# Nanobody edits against a fungal glucosamine 6-phosphate N-acetyltransferase

Target, glucosamine 6-phosphate N-acetyltransferase from leotiomyceta: MTDRKSKYLFESSLIPDSISAKVRPLQRSDYARGFLTCLSDLTWIGEVDQKSFEERFDWLATVGRGWNYCIVIDDGDKIVATATMIVDRKFIQNLTTVAHVEDVSVLATHQRKGLGLLLLKALEGTAKNLGVKKLILDCGDRNVGFYERCGYTESGHHMSLDCKD

Starting binder, a nanobody of 115 residues: EVQLVESGGGLVQAGESLRLSCAASGSIDDIEISGWYRQPPGKQREGVAAIFDDGTIYYAESVKGRFAISKANAKNTVYLQMNSLRPEDTAVYYCKVLTDKGGYWGQGTQVTVSS

## The site and the starting interface

The target is an enzyme on the route to UDP-N-acetylglucosamine, a building block of fungal cell walls. The structures here are computed, and so is every outcome: each effect comes from how a structure prediction model scores the interface, and no experiment has confirmed any of it. Binder residues are numbered straight along the chain, not by an antibody scheme.

The nanobody sits on a mixed surface. The target's helices supply Tyr31, Ala32, Ser40, Asp41, Leu42 and Arg142, and its loops supply Thr43, Trp44, Ile45, Gly46, Glu47, Ala108 and Gln111. Trp44 offers a broad aromatic face, Asp41 and Glu47 are acidic, and Arg142 is basic.

In the starting model, the binder's Tyr37, Ala50 (CDR2) and Tyr58 (CDR2) all lie against Trp44. In CDR3, Lys96 pairs with Asp41 and hydrogen-bonds to Ser40, Leu98 covers Asp41 and Leu42, and Asp100 rests on Arg142. Glu32 (CDR1) forms a salt bridge with Arg142. The framework contributes too: Arg38 and Ser62 engage Glu47, Gln44 meets Tyr31, and Gly47 pairs backbone to backbone with Gly46. Glu46 is less comfortable, since it sits close to the target's Glu47 with the same charge.

## Trial 1: Leu98Arg

Leu98 is in CDR3, where its greasy side chain lies over the target's Asp41 and Leu42. The edit puts a long, positively charged arginine there. It is predicted to be harmful, and the starting design remains the best design so far. The model does not settle on a position for Arg98, so the old contact has no clear replacement. A likely reason is that a charged side chain is a poor substitute for a hydrophobic one beside Leu42, even with the acidic Asp41 nearby.

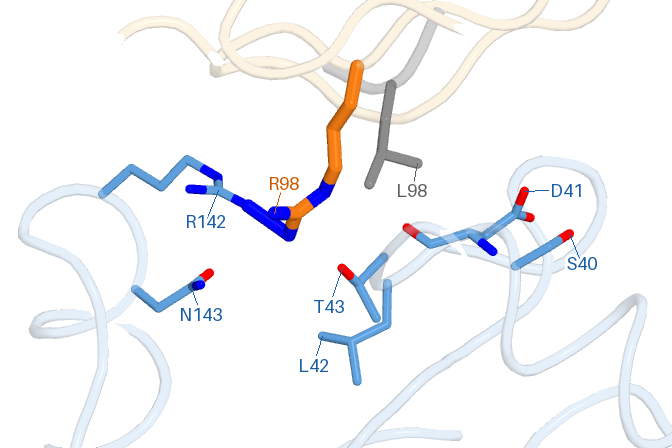
Leu98Arg, with the old side chain in gray, the new one in orange and target residues, including Asp41 and Leu42, in blue. These views use one predicted model apiece and draw its polar contacts as dashes; the text counts only contacts that most of the models share.

## Trial 2: Asp100Tyr

Asp100, also in CDR3, rests against the target's Arg142. The edit exchanges a small acid for a large aromatic ring. The predicted effect is neutral, and the edit is not carried forward. Tyr100 still lies against Arg142. Perhaps the ring's contact with the arginine makes up for the lost negative charge.

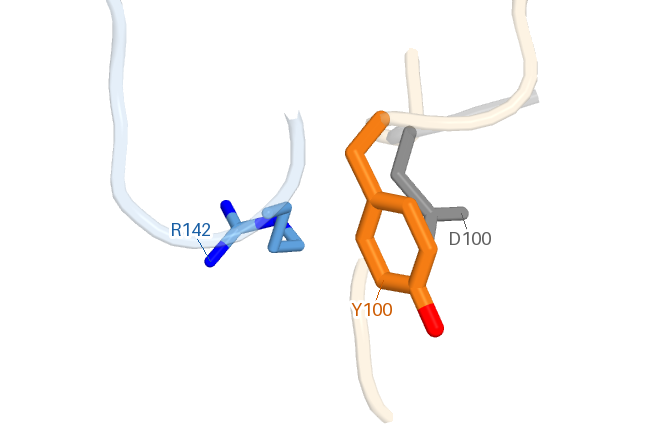
Asp100Tyr beside the target's Arg142.

## Trial 3: Gly102Val

Gly102 is near the end of CDR3 and only grazes the target's Gln111. The edit adds a branched hydrophobic side chain where there was none. The result is a predicted loss, so glycine stays. Val102 has no position the model is sure of. The added bulk may be hard to fit at this point in the loop, though the contacts alone do not prove it.

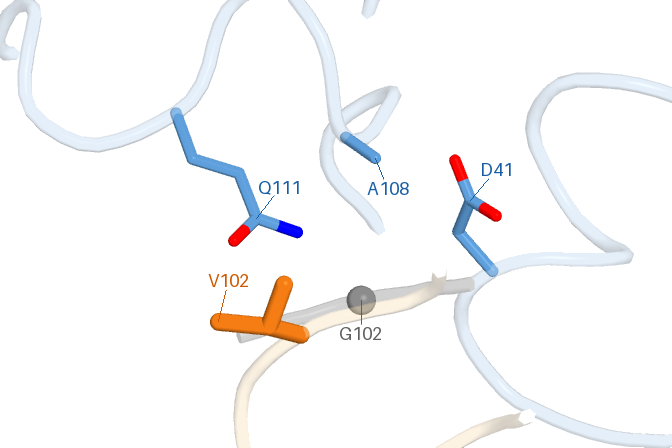
Gly102Val, shown with the target's Asp41, Ala108 and Gln111.

## Trial 4: Tyr58Met

Tyr58, in CDR2, lies against the target's Trp44. The edit replaces its aromatic ring with methionine's unbranched, hydrophobic chain. This edit is predicted to be helpful, and Met58 becomes part of the best design so far. Met58 covers Trp44 just as the tyrosine did, so the listed contacts do not explain the gain. What can be said is that the new side chain is less polar, which plausibly suits a large aromatic surface.

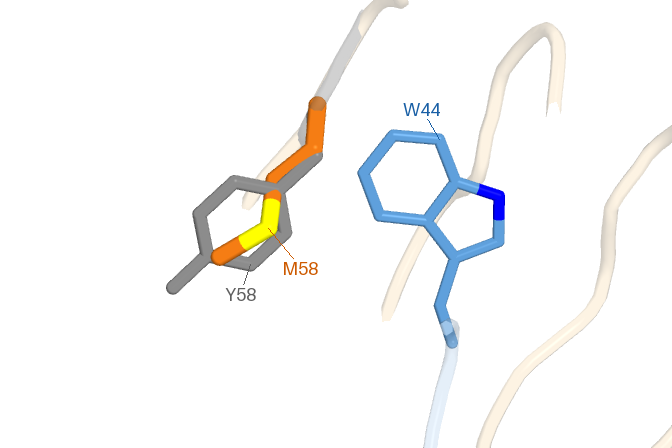
Tyr58Met against the target's Trp44.

## Trial 5: Asp100Tyr

The aspartate-to-tyrosine edit returns, this time in the design carrying Met58. Asp100 again rests on the target's Arg142. Once more the edit is predicted to be harmless, with no gain to justify keeping it. Tyr100 keeps the contact with Arg142, as it did before, and the change at position 58 does not alter the picture.

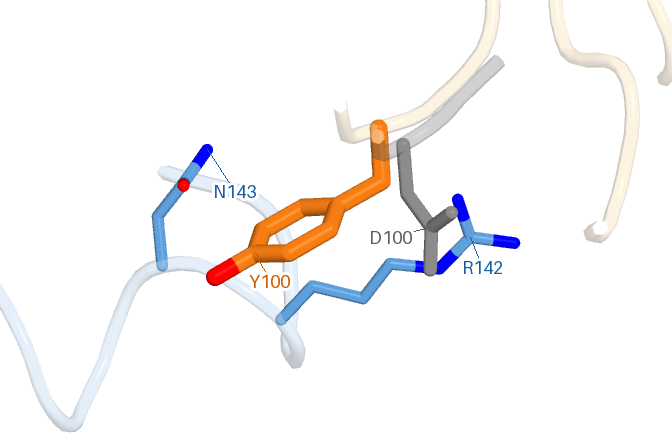
Asp100Tyr in the Met58 design, with the target's Arg142 and Asn143.

## Trial 6: Ala50Asn

Ala50 is a CDR2 residue whose small side chain sits against the target's Trp44. The edit brings in asparagine, which is larger and polar. A large predicted loss follows, and Ala50 stays in the best design so far. The model finds no reliable placement for Asn50, and the contact with Trp44 is no longer secure. Size and polarity both change here, so either could be responsible; a polar amide has little to gain from a mostly hydrophobic ring.

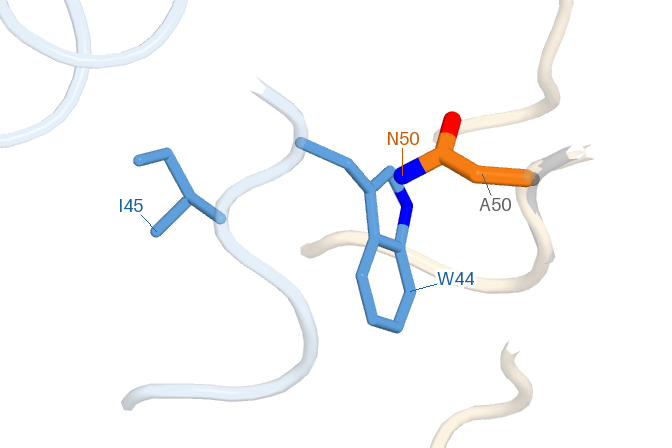
Ala50Asn laid onto the earlier design's pose, near the target's Trp44 and Ile45.

## Trial 7: Leu98Val

Position 98 comes up again. Leu98 still covers the target's Asp41 and Leu42, and the edit trims it to valine, which is shorter but equally hydrophobic in kind. Here the model predicts a gain, and Val98 joins Met58 in the best design so far. Val98 touches the same two residues, and the backbone of the neighboring Lys101 now hydrogen-bonds to the target's Gln111. One reading is that the smaller side chain lets the loop settle closer while keeping its greasy contact.

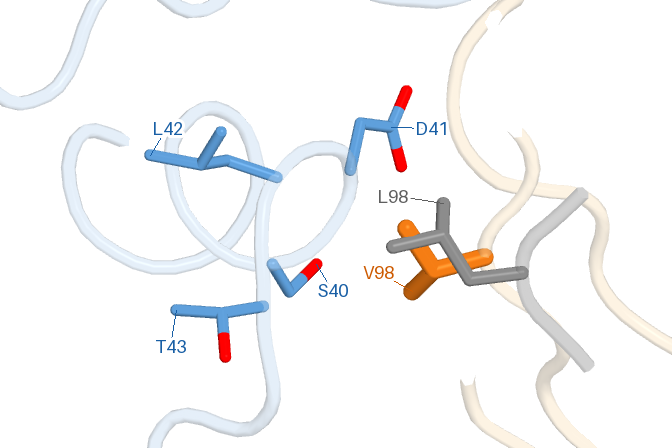
Leu98Val, with the target's Ser40, Asp41, Leu42 and Thr43.

## Trial 8: Asp30Gly

Asp30 lies in CDR1, where it forms a salt bridge with the target's Arg142. The edit removes the side chain altogether. It is predicted to be harmless, and aspartate is retained. Gly30 has no lasting contact with the target. The salt bridge therefore seems to count for little in the prediction, perhaps because Asp100 also offers Arg142 a negative charge.

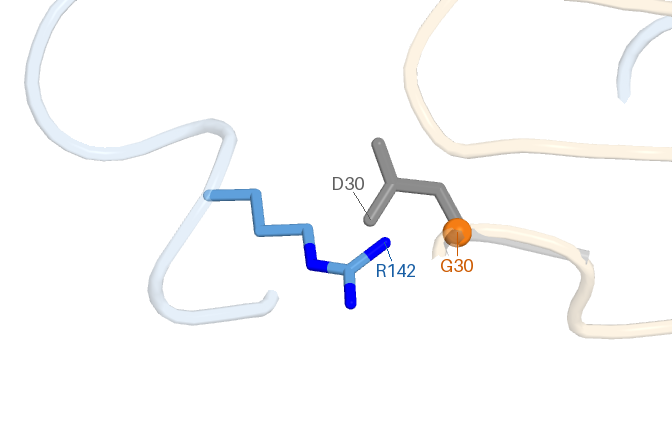
Asp30Gly near the target's Arg142.

## Trial 9: Asp100Glu

In the current model Asp100 both touches the target's Arg142 and forms a salt bridge with it. The edit keeps the negative charge and lengthens the side chain. No real change is predicted, and Asp100 stays. Glu100 preserves the contact and the salt bridge, and its side chain adds a hydrogen bond to the backbone of Arg142. That extra bond brings no visible benefit, and the contacts do not say why.

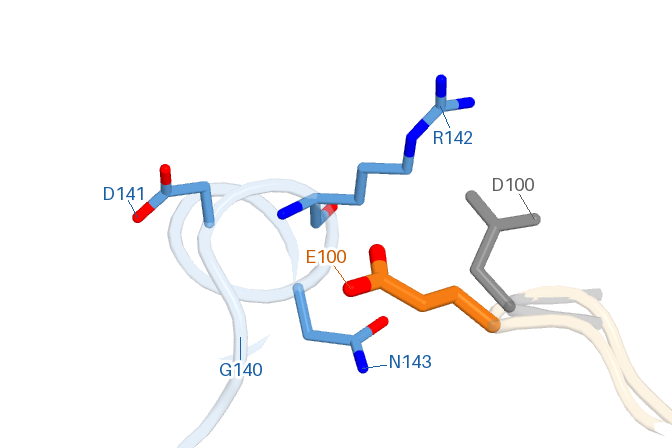
Asp100Glu, with the target's Gly140, Asp141, Arg142 and Asn143.

## Trial 10: Asp100Asn

The same aspartate, with the same contact and salt bridge to the target's Arg142, now becomes asparagine. The size barely changes, but the charge disappears. The edit has next to no predicted effect and is not adopted. Asn100 still rests on Arg142, without the salt bridge. This is the cleanest test of charge at the position, and it suggests that the charge adds little here.

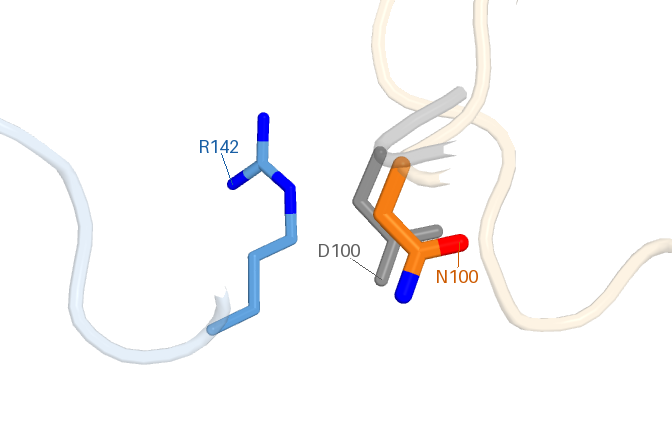
Asp100Asn beside the target's Arg142.

## Trial 11: Lys96Glu

Lys96 stands at the start of CDR3. Its side chain forms a salt bridge with the target's Asp41 and hydrogen-bonds to both the side chain and the backbone of Ser40. The edit reverses its charge. The predicted loss is large, and Lys96 remains. Glu96 makes none of those contacts and is left close to Asp41, another acid. Repulsion between like charges, together with the lost salt bridge, is the likely cause.

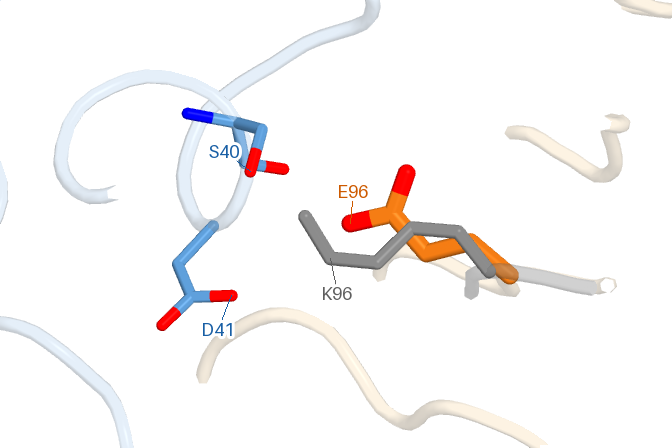
Lys96Glu, facing the target's Ser40 and Asp41.

## Trial 12: Glu32Arg and Tyr59Phe

Two edits arrive together. Glu32, in CDR1, no longer has a lasting contact in the current model, although it paired with the target's Arg142 in the starting one; it becomes arginine. Tyr59, in CDR2, just brushes the target's Trp44; it becomes phenylalanine, losing only its hydroxyl group. The pair is predicted to be helpful, and both edits enter the best design so far. The side chain of Arg32 now hydrogen-bonds to the backbone of the target's Leu42, while Phe59 brushes Trp44 as before. The new bond is a plausible source of the gain, but the two edits are never tested apart, so neither can claim it.

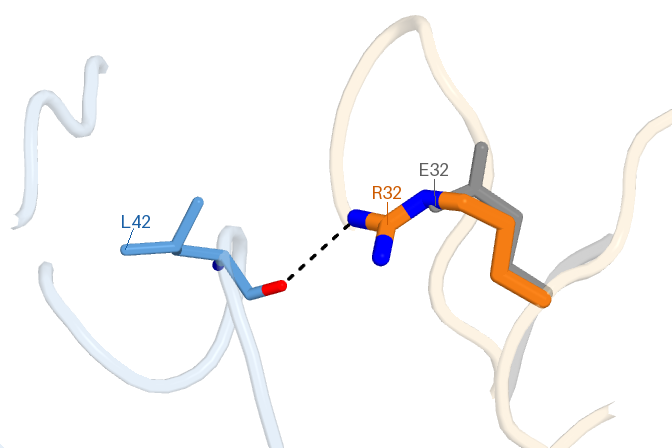
Glu32Arg, from the trial that also includes Tyr59Phe, near the target's Leu42.

## Trial 13: Asp100Tyr

With Arg32 and Phe59 in place, Asp100 still touches the target's Arg142 and pairs with its charge. The edit to tyrosine is made again in this new setting. The prediction barely moves, and aspartate is kept. Tyr100 lies against Arg142 but gives up the salt bridge. As in the earlier settings, an aromatic contact appears to be about as good as an ionic one.

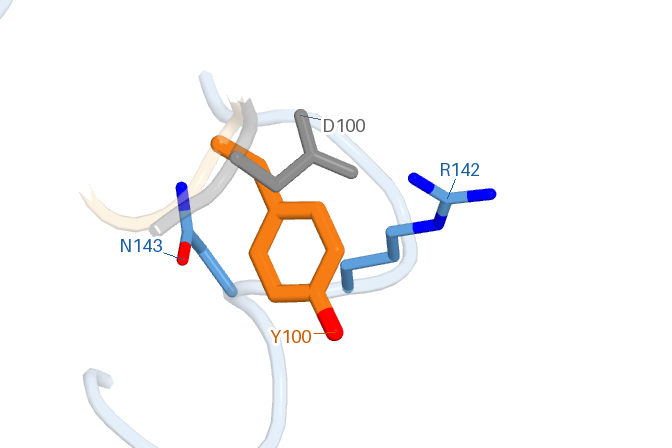
Asp100Tyr in the design with Arg32 and Phe59, near the target's Arg142 and Asn143.

## Trial 14: Asp100Tyr and Lys101Ser

Tyrosine at position 100 is now combined with an edit next door. Asp100 holds the target's Arg142 as before, while Lys101 reaches Gln111 through a backbone hydrogen bond. Lys101Ser shortens that residue and removes its charge. Together the edits are predicted to be harmless, and neither is carried forward. Tyr100 stays against Arg142, and Ser101 keeps the bond to Gln111. That is reasonable, since the bond comes from the backbone and does not need the lysine side chain.

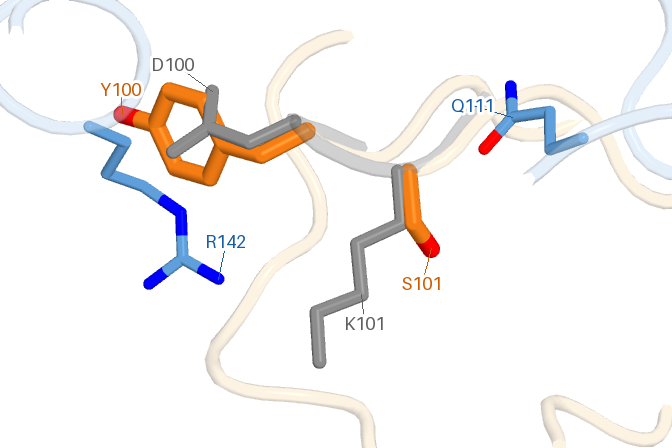
Asp100Tyr and Lys101Ser, with the target's Arg142 and Gln111.

## Trial 15: Val98Thr and Lys101Ser

Val98 now lies against the target's Leu42, and Lys101 again holds Gln111 through its backbone. The edits turn valine into threonine, which is similar in size but carries a hydroxyl group, and lysine into serine. This combination brings a predicted loss, so both original residues stay. Yet Thr98 still touches Leu42, and Ser101 still bonds to Gln111, so the contacts do not show what went wrong. The added polarity at position 98 is a reasonable suspect, because Lys101Ser is harmless alongside Asp100Tyr, but no trial isolates it.

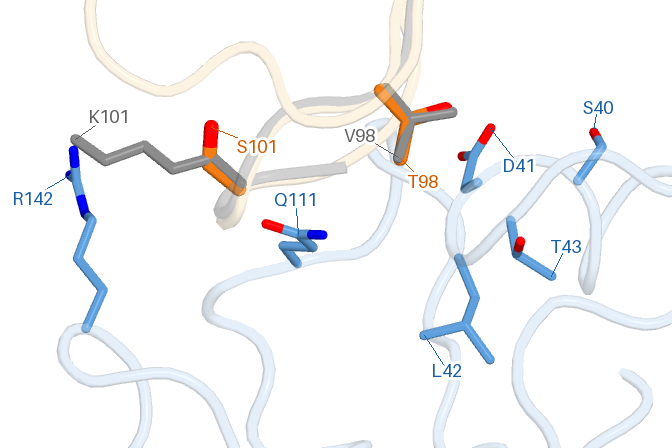
Val98Thr and Lys101Ser, with the target's Leu42, Gln111 and nearby residues.

## Trial 16: Thr99Gly and Lys101Ser

Thr99, in the middle of CDR3, has no lasting contact with the target, and Lys101 makes its backbone hydrogen bond to Gln111. The edits strip position 99 down to glycine and put serine at 101. Overall the predicted effect is negligible, and the best design so far does not change. Gly99 makes no lasting contact either, and Ser101 now only skims the target's Ala108 and Gln111. The hydrogen bond to Gln111 thus seems dispensable in the prediction, at least in this combination.

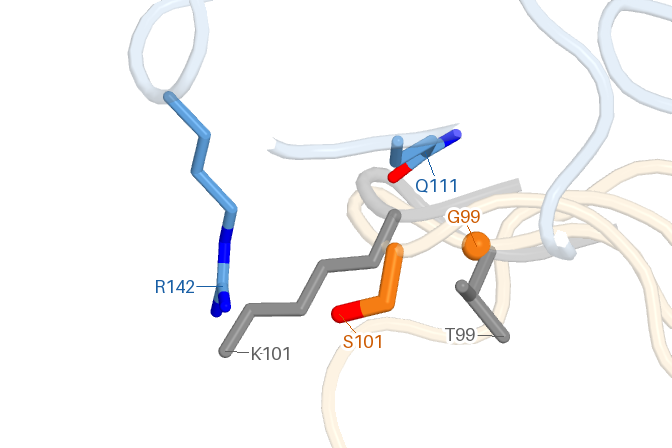
Thr99Gly and Lys101Ser, with the target's Gln111 and Arg142.

## The final design

The overall best is the design reached in trial 12. It differs from the start by Glu32Arg, Tyr58Met, Tyr59Phe and Leu98Val, and its predicted gain over the start is large, although the modelled interface is only moderately confident.

Final binder: EVQLVESGGGLVQAGESLRLSCAASGSIDDIRISGWYRQPPGKQREGVAAIFDDGTIMFAESVKGRFAISKANAKNTVYLQMNSLRPEDTAVYYCKVVTDKGGYWGQGTQVTVSS

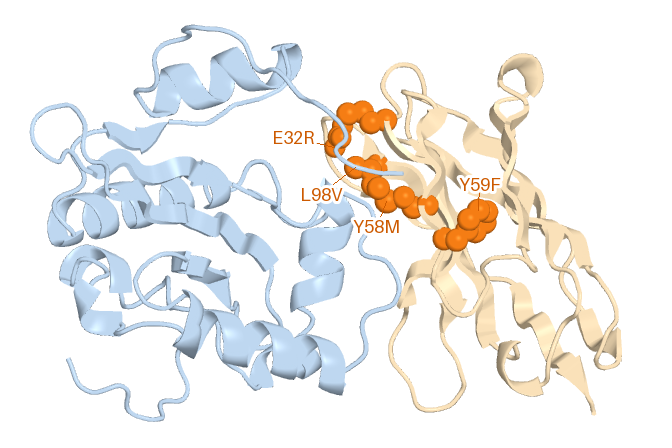
The whole final complex, with the target in pale blue, the binder in pale orange and the side chains that differ from the start as orange spheres.

## What this target wants from a binder

The predictions favor a hydrophobic surface over the target's Trp44. Position 50 calls for something small, as alanine is, and asparagine there is the change to avoid. Position 58 does better with methionine than with tyrosine. Tyr37 also lies on Trp44, but it is never varied, so its importance is only presumed.

Beside Asp41 and Ser40, position 96 needs a positive charge that can also hydrogen-bond; an acid there is strongly disfavored. Position 98 wants a compact hydrophobic side chain near Leu42. Valine is favored over leucine, arginine is a poor choice, and threonine is doubtful, having been tried only alongside Lys101Ser.

Arg142 looks more forgiving. Aspartate, glutamate, asparagine and tyrosine at position 100 are all predicted to perform about equally, and losing Asp30 costs nothing noticeable. Adding charge against this arginine is therefore not an obvious route to improvement.

Elsewhere in CDR3, Gly102 is best left without a side chain, judging by valine, while positions 99 and 101 tolerate the edits tried. Arginine at 32 with phenylalanine at 59 is favored as a pair, and their separate contributions remain open. The framework contacts with Tyr31, Gly46 and Glu47 are never tested, so they are better treated as part of the working pose than as proven needs.